The target is a DUF6795 domain-containing protein from Cellvibrionaceae, possibly just one domain of it: MNKLTVIIILSFLSQEMFAMSFFNPGKTCVFSAVKAYVTYNGEPVKNATIIRRWEWKEEREERTQTDEHGYFEFPAAYESSVSRMLPIEIVIGQELFVVVDGTEKKIWAHAKRSADENSELKGREMKLSCELNEPMKTYGDYGLLQTLCSWEG

The starting design is a 72-residue minibinder: QNEEAKKFIKERIKKRKSGIKFVLKQFKEFAKEHDKDDEEYKEAKEIAKEIVENKEFIVKIYKKALKQIENQ

Modelled complex:
Amino acid sequence: MNKLTVIIILSFLSQEMFAMSFFNPGKTCVFSAVKAYVTYNGEPVKNATIIRRWEWKEEREERTQTDEHGYFEFPAAYESSVSRMLPIEIVIGQELFVVVDGTEKKIWAHAKRSADENSELKGREMKLSCELNEPMKTYGDYGLLQTLCSWEG
Amino acid sequence: QNEEAKKFIKERIKKRKSGIKFVLKQFKEFAKEHDKDDEEYKEAKEIAKEIVENKEFIVKIYKKALKQIENQ
């Protein structure tokens, strides 16, 4: 059995192998741009540390702070693909946290299954309202999305 | 909605674990017919390794998602 036959057989087992890295397309959007307001009981959460954490092979994170209006933003994050041209599956772990009293409070958890920007919300920009007193909800129509944030659909 | 999401995740985990077993079995069969010093053997080994590592990573991410849903 040659290497081509092995690759074809192994790749066929997944059926989710529409991976962008099959031709090594250069860049993967690991976390789309986020623009959000953070509130607690309707009041802006000011000057709070926000952590954006993602895992695509290795875990990485970035930090920012909310302003006086509870607003924060992150630009889209990309990672280069330099692997061999194999049919691999894209699944990127994503989390957002607000640091409250020294404790990380998770506000977003998602398994992003596309390399495309804005795929988290089916092509919509991540413009979020995050009320910290709300419970985390699972959004089955968005795959594996869990968040206490809301957005305009 | 949580029950549908959990079913979705569990099925995907099971499918990837089965895929890992299949990949390793296919490489083992390939290896019987090749010398470890062959270029074809070395390349097939690296291909199998990359595919297994990808599937193992995906299982890790899905297990985290499953735990998150179970802790709601």

The binder lays two helices against the target. The first reaches the target's N-terminal helical region, Glu16, Glu89 and Leu144. The second runs past the target's Arg84 and Leu86 toward Glu55, Val91 and Gln146. Every structure and outcome here is computed, with no laboratory measurement behind it. All mutations are in the binder.

## Candidate 1

How should I9L, R16K and I51L together rank against the starting design? Above it in predicted binding, so all three carry forward.

Leu9 still rests on the target's Leu144, and Lys16 keeps the salt bridges to its Glu16 and Glu89. Leu51 gives up contact with the target's Leu10. These contacts do not explain the gain, and no single mutation can claim it.

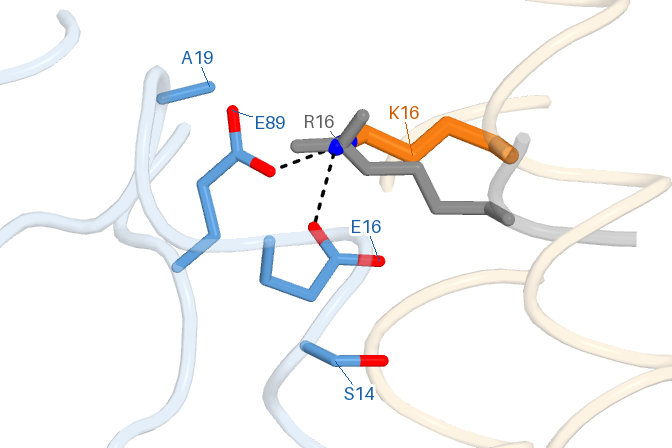
R16K near the target's Glu16 and Glu89, with the old side chain gray, the new one orange and target residues blue. Here and below, any dashes link polar atoms that lie close in one sampled model; the text counts only contacts that most of the models share.

## Candidate 2

Do K15N, E50K and Y62D make binding tighter, looser or the same? Far looser, by prediction.

No reliable pose emerges. Glu50 had paired with the target's Arg84, which lysine would repel. Tyr62 had covered the target's Val91 and Leu144, a greasy surface ill suited to aspartate. Either change could be responsible.

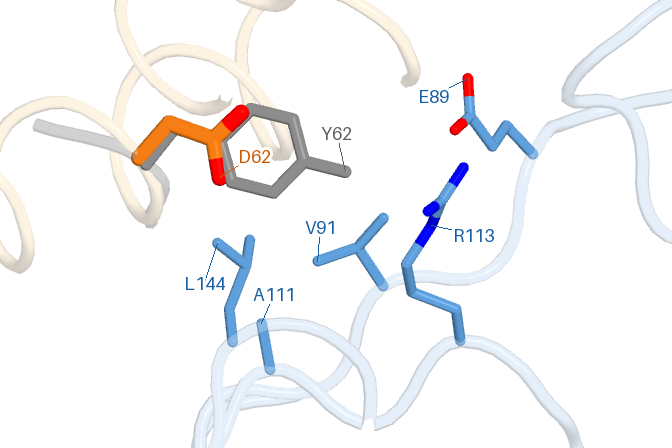
Y62D laid onto the earlier pose, near the target's Val91, Arg113 and Leu144.

## Candidate 3

Are L9V, E40K and K64L an upgrade or a downgrade? A large predicted downgrade.

Again the binder cannot be placed with confidence. Leucine cannot replace Lys64's salt bridge to the target's Glu55, but valine also shortens a side chain that meets its Leu144, and position 40 reverses charge. The cause remains open.

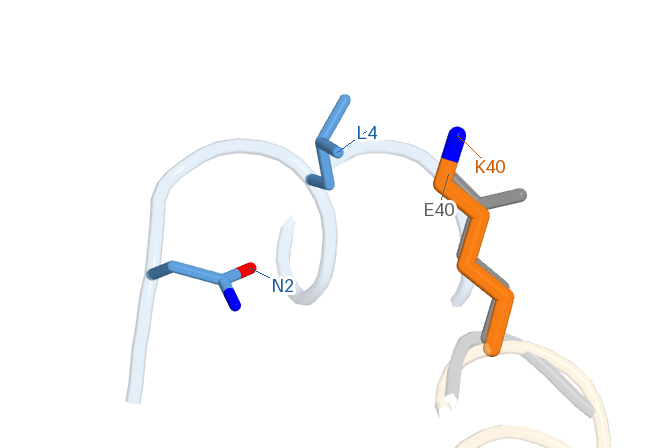
E40K near the target's Asn2 and Leu4.

## Candidate 4

What should we expect from E43K with F57Y? Binding is likely impaired relative to the best design so far.

Lys43 reaches the target's Thr5 and Ile8, and Tyr57 adds hydrogen bonds to the backbone of its Glu55 and Trp56. Meanwhile, the binder's Glu50 loses its salt bridge to Arg84. New contacts need not add up to a better interface.

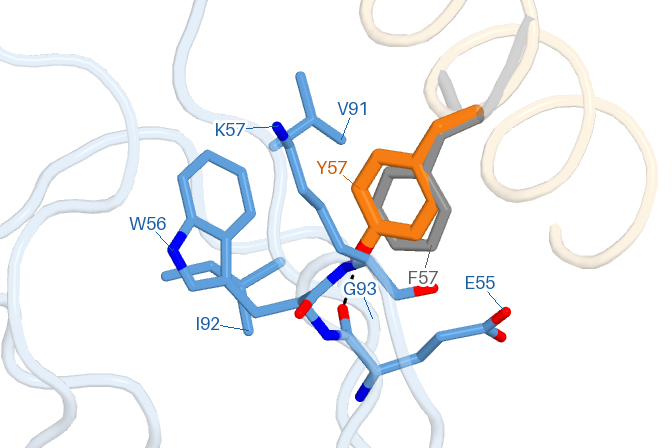
F57Y beside the target's Glu55, Trp56 and Lys57.

## Candidate 5

Is F27M with E40Q an improvement or a regression? Neither: it is predicted to perform on par, and we set it aside.

Position 27 has no lasting contact before or after, and Gln40 loses only a glancing touch with the target's Asn2 and Leu4. Both seem peripheral.

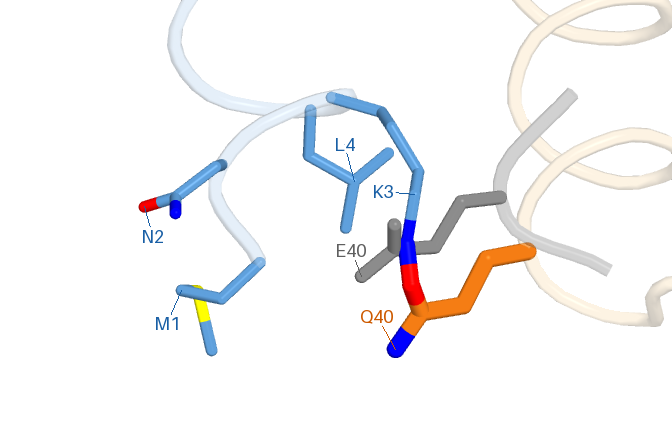
E40Q near the target's first four residues.

## Candidate 6

What is the net effect of L9V and Y62F? Essentially none on computed binding, so neither is kept.

Val9 still reaches the target's Leu144. Phe62 loses the hydrogen bond to its Arg113 but still covers Val91 and Leu144, suggesting that the ring matters more than the hydroxyl. L9V alone now looks an unlikely cause of candidate 3's collapse.

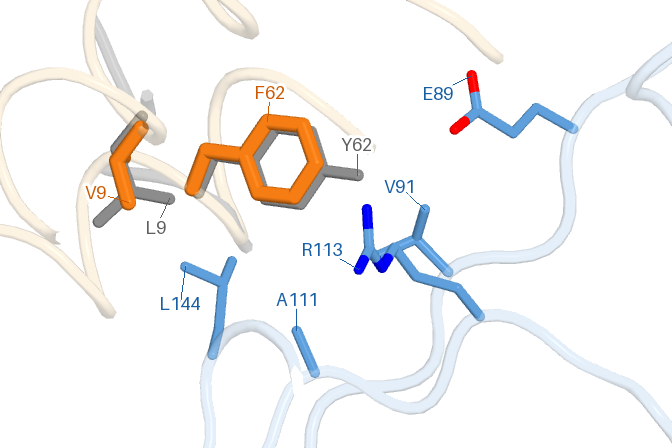
Y62F and L9V near the target's Val91, Arg113 and Leu144.

## Candidate 7

Where does F30Y with I69M rank? About level with the best design so far in predicted binding, and it is not adopted.

Tyr30 leans more fully on the target's Leu4, while Met69 meets its Gln146 as isoleucine did. Similar side chains do similar jobs.

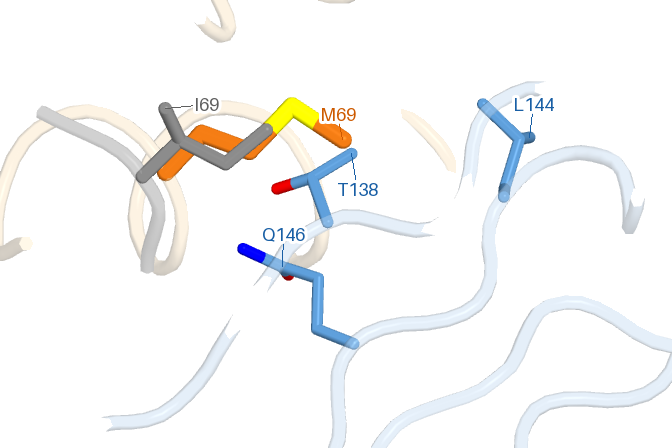
I69M near the target's Thr138, Leu144 and Gln146.

## Candidate 8

What is the verdict on A65M with I69A? Tighter predicted binding, and both carry forward.

Ala65 offered only a backbone hydrogen bond to the target's Gln146. Methionine, long and flexible, spreads across its Ala109, His110, Leu144 and Gln146, while Ala69 mostly withdraws from Gln146. Filling that space plausibly helps, although the two mutations are not tested apart.

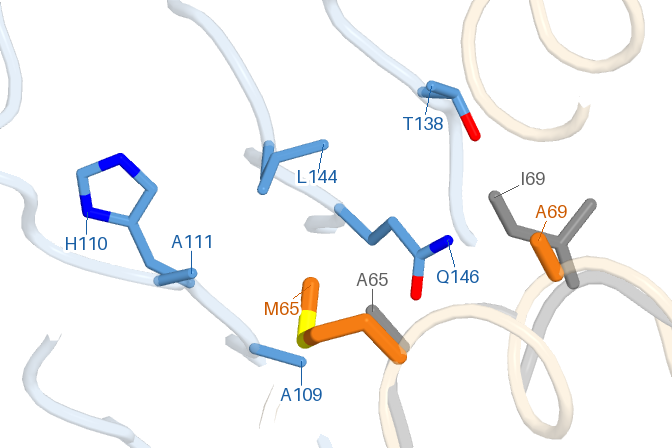
A65M and I69A near the target's Ala109, His110, Leu144 and Gln146.

## Candidate 9

Is I61K an upgrade or a downgrade? A predicted downgrade.

Ile61 sat against the target's Glu55, Val91 and Gly93. Lysine instead hydrogen bonds to the backbone of Glu55 and Trp56, the pose shifts, and the binder's Lys60 loses its salt bridge to Glu55. Despite the nearby acid, this spot seems to prefer a compact nonpolar group.

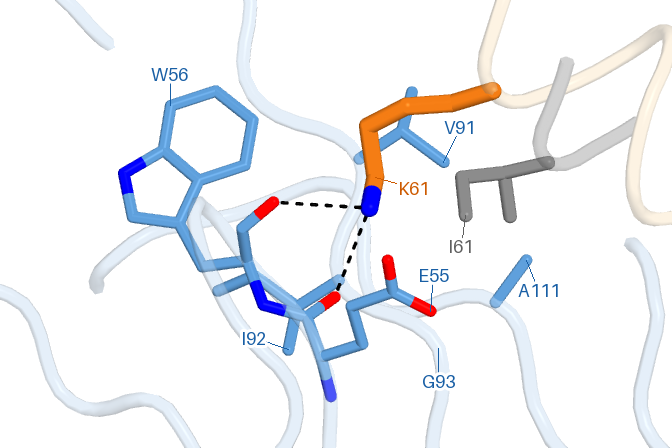
I61K near the target's Glu55, Trp56, Val91 and Gly93.

## Candidate 10

What do we expect of F22Q, I47T and F57Y? Binding is likely to be greatly impaired.

Thr47 leaves the target's Leu86 for Ile7 and Leu10, Gln22 only grazes its Leu13 and Ser14, and Tyr57 stops packing against its Trp56 and Lys57. Losing hydrophobic cover on Leu86 may hurt, but the three effects are entangled.

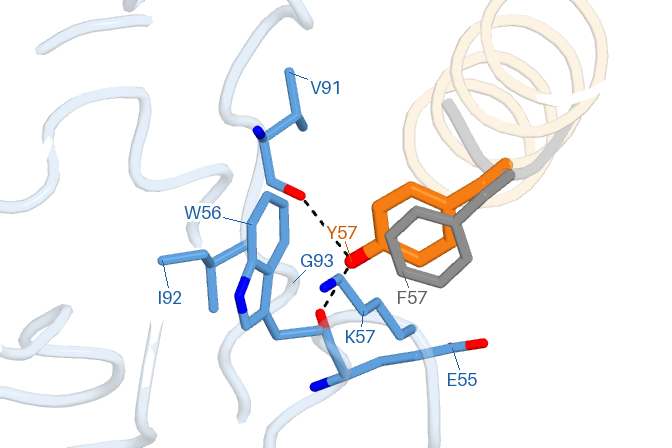
F57Y near the target's Glu55, Trp56 and Val91.

## Candidate 11

Does R12Y with I58L improve on the best design so far, or regress? It regresses in the prediction.

Tyr12 trades a salt bridge to the target's Glu89 for a hydrogen bond to its Arg113. Leu58 keeps the same partners, Glu89 and Val91, but the binder's Tyr62 slips off Val91. The altered shape at 58 may disturb its neighbor, though R12Y could also contribute.

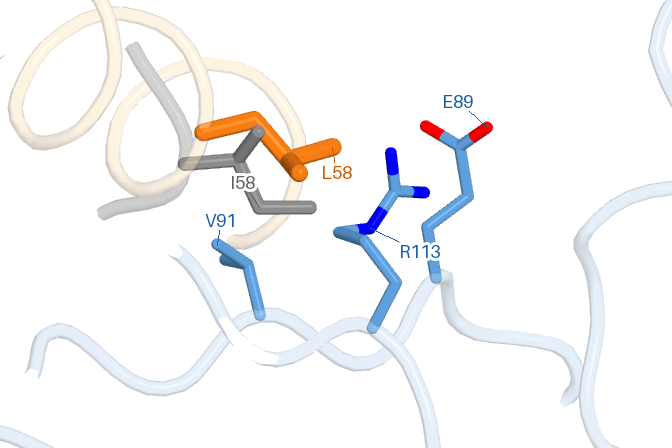
I58L near the target's Glu89, Val91 and Arg113.

## Candidate 12

What is the net effect of N54R? A net loss in computed binding.

Asn54 nestled against the target's Ile88 and hydrogen bonded to the backbone of Glu89. Arginine reaches the backbones of Trp56, Glu89 and Val91 but abandons Ile88. The short amide probably fits better than a long, charged chain.

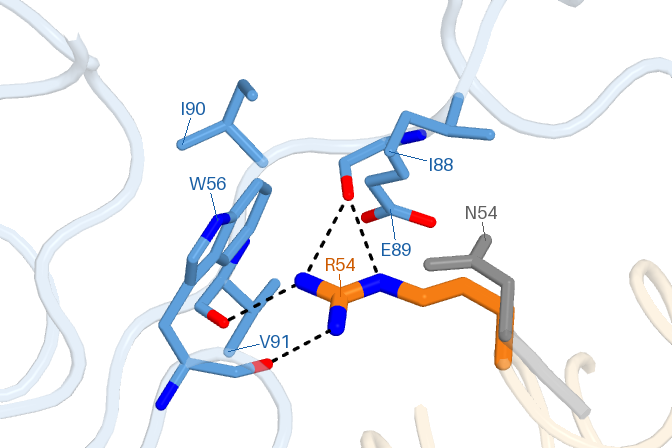
N54R near the target's Trp56, Ile88, Glu89 and Val91.

## Candidate 13

How does Y62S rank? Far below the best design so far in predicted binding.

Serine loses touch with the target's Val91 and Leu144. The pose shifts, and even distant contacts with its Arg84 and Leu86 are lost. Since phenylalanine was tolerated, the aromatic ring appears to anchor the interface.

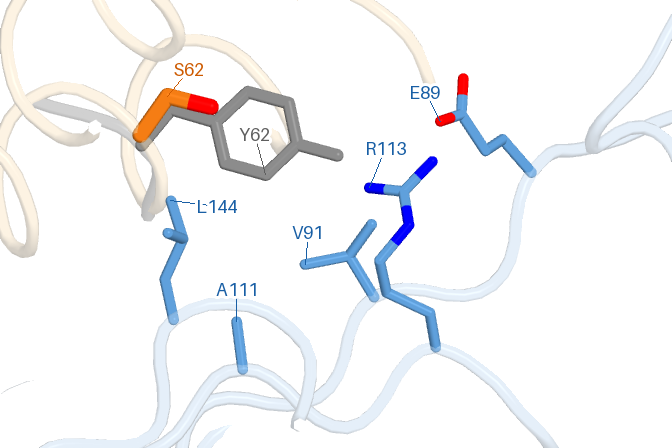
Y62S near the target's Val91 and Leu144.

## Candidate 14

Is F57Y on its own tighter, looser or the same? Looser, the prediction says.

Tyrosine keeps its contacts with the target's Glu55, Trp56 and Lys57 and adds hydrogen bonds to the backbone of Glu55 and Val91. The contacts do not explain the loss, but this mutation may have burdened candidates 4 and 10 too.

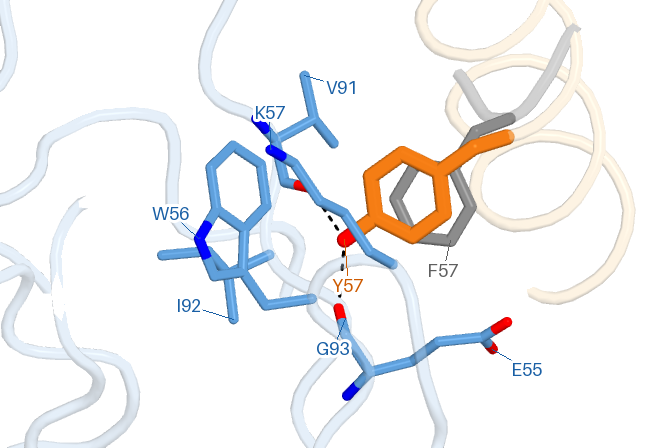
F57Y near the target's Glu55, Trp56, Lys57 and Val91.

## Candidate 15

Are N2R, L9N and K64P an upgrade or a downgrade? A steep predicted downgrade.

There is no trustworthy pose. The replaced residues had met the target's Thr138, Leu144 and Glu55, respectively. Asparagine is a poor partner for leucine, and proline may break the second helix, but we cannot apportion the damage.

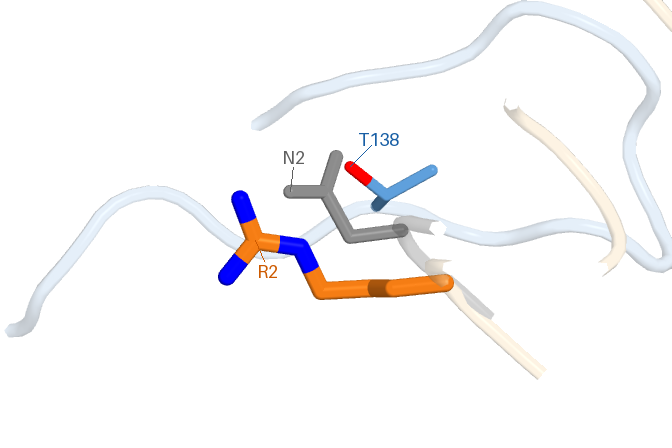
N2R laid onto the earlier pose, near the target's Thr138.

## Candidate 16

What is the expected outcome of R12Q, K15E and K55M? Binding is likely comparable, and the best design so far stands.

Gln12 loses the salt bridge to the target's Glu89, Glu15 only brushes its Glu16, and Met55 finds its Phe12. Either that bridge is dispensable or the new packing compensates.

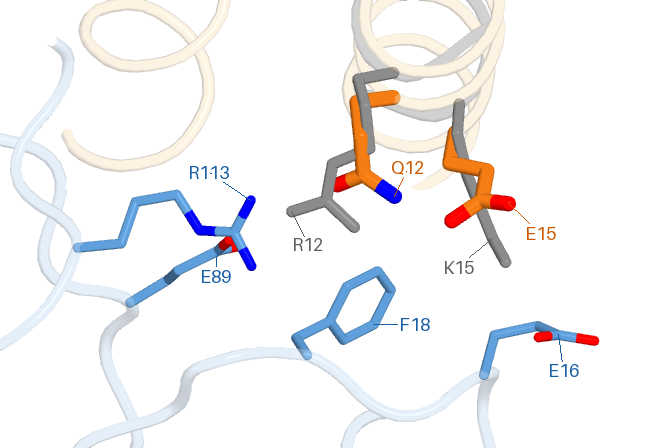
R12Q and K15E near the target's Glu16, Glu89 and Arg113.

## Candidate 17

Do F22A, E50Y and F57W bring an improvement or a regression? A predicted regression.

Tyr50 meets the target's Leu86 and Ile88 but forfeits the salt bridge to Arg84, and Ala22 makes only slight contact. Trp57 extends to the target's Glu58, while the binder's Ile61 loses contact with Glu55. Lost charge pairing and crowding are both plausible causes.

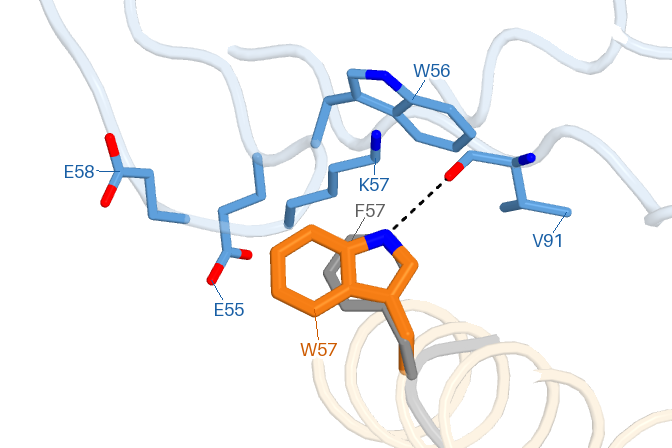
F57W beside the target's Glu55, Trp56, Lys57 and Glu58.

## Candidate 18

What is the net effect of F57H? A net gain in predicted binding, so it carries forward.

Histidine stays against the target's Glu55 and Trp56, releases its Lys57, and hydrogen bonds to the backbone of Val91. The binder's Lys60 also settles against Glu55. Tyrosine bonded to Val91 too, so that bond cannot be the whole story. Perhaps the smaller ring makes it with less crowding.

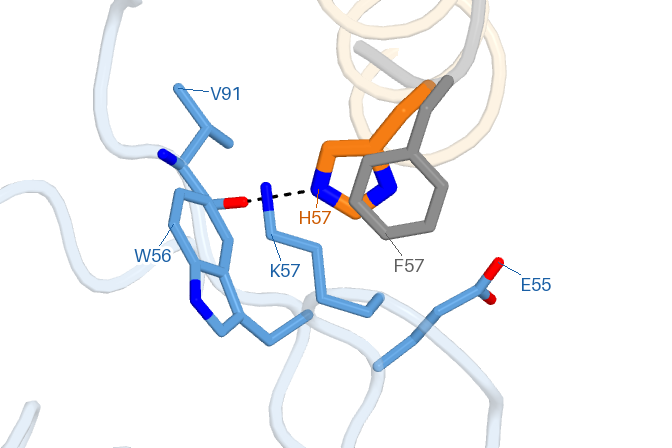
F57H near the target's Glu55, Trp56, Lys57 and Val91.

## Candidate 19

Where do Q1Y, E46D and K64Y rank? Below the best design so far in predicted binding.

Tyr1 rests on the target's Thr138, and Asp46, like glutamate before it, only skims Arg84. Tyr64 exchanges a salt bridge with the target's Glu59 for hydrogen bonds to its Glu95 and Lys106. Removing a positive charge from this acidic region may be the cost, though it is not isolated.

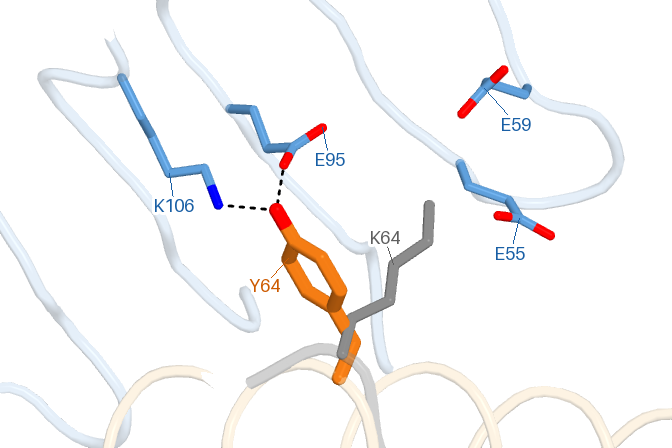
K64Y near the target's Glu55, Glu59, Glu95 and Lys106.

## What the target wants

The best design overall is candidate 18, which carries I9L, R16K, I51L, F57H, A65M and I69A. It has a confidently modelled interface and is predicted to bind far better than the start: QNEEAKKFLKERIKKKKSGIKFVLKQFKEFAKEHDKDDEEYKEAKEIAKELVENKEHIVKIYKKMLKQAENQ

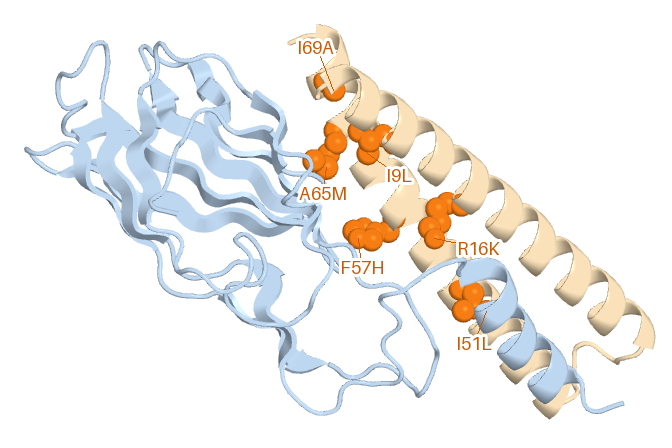
The final complex, with the target pale blue, the binder pale orange and side chains that differ from the start as orange spheres.

The predictions favor a hydrophobic center over the target's Val91 and Leu144: an aromatic ring at binder position 62, isoleucine at 61, and an aliphatic side chain at 9. Methionine at 65, paired with alanine at 69, extends that surface toward the target's His110 and Gln146. Along the target's backbone from Glu89 to Val91, they favor compact polar partners, the binder's Asn54 and His57.

With less certainty, they favor keeping the binder's Ile47 on the target's Leu86, its Glu50 opposite Arg84, and its lysines at 16, 60 and 64 facing target glutamates.

The clearest things to avoid are serine in place of the ring at 62, lysine at 61, arginine at 54 and tyrosine at 57. The last three all add hydrogen bonds and still lower predicted binding, which suggests that on this surface a polar contact helps only when the side chain making it also fits.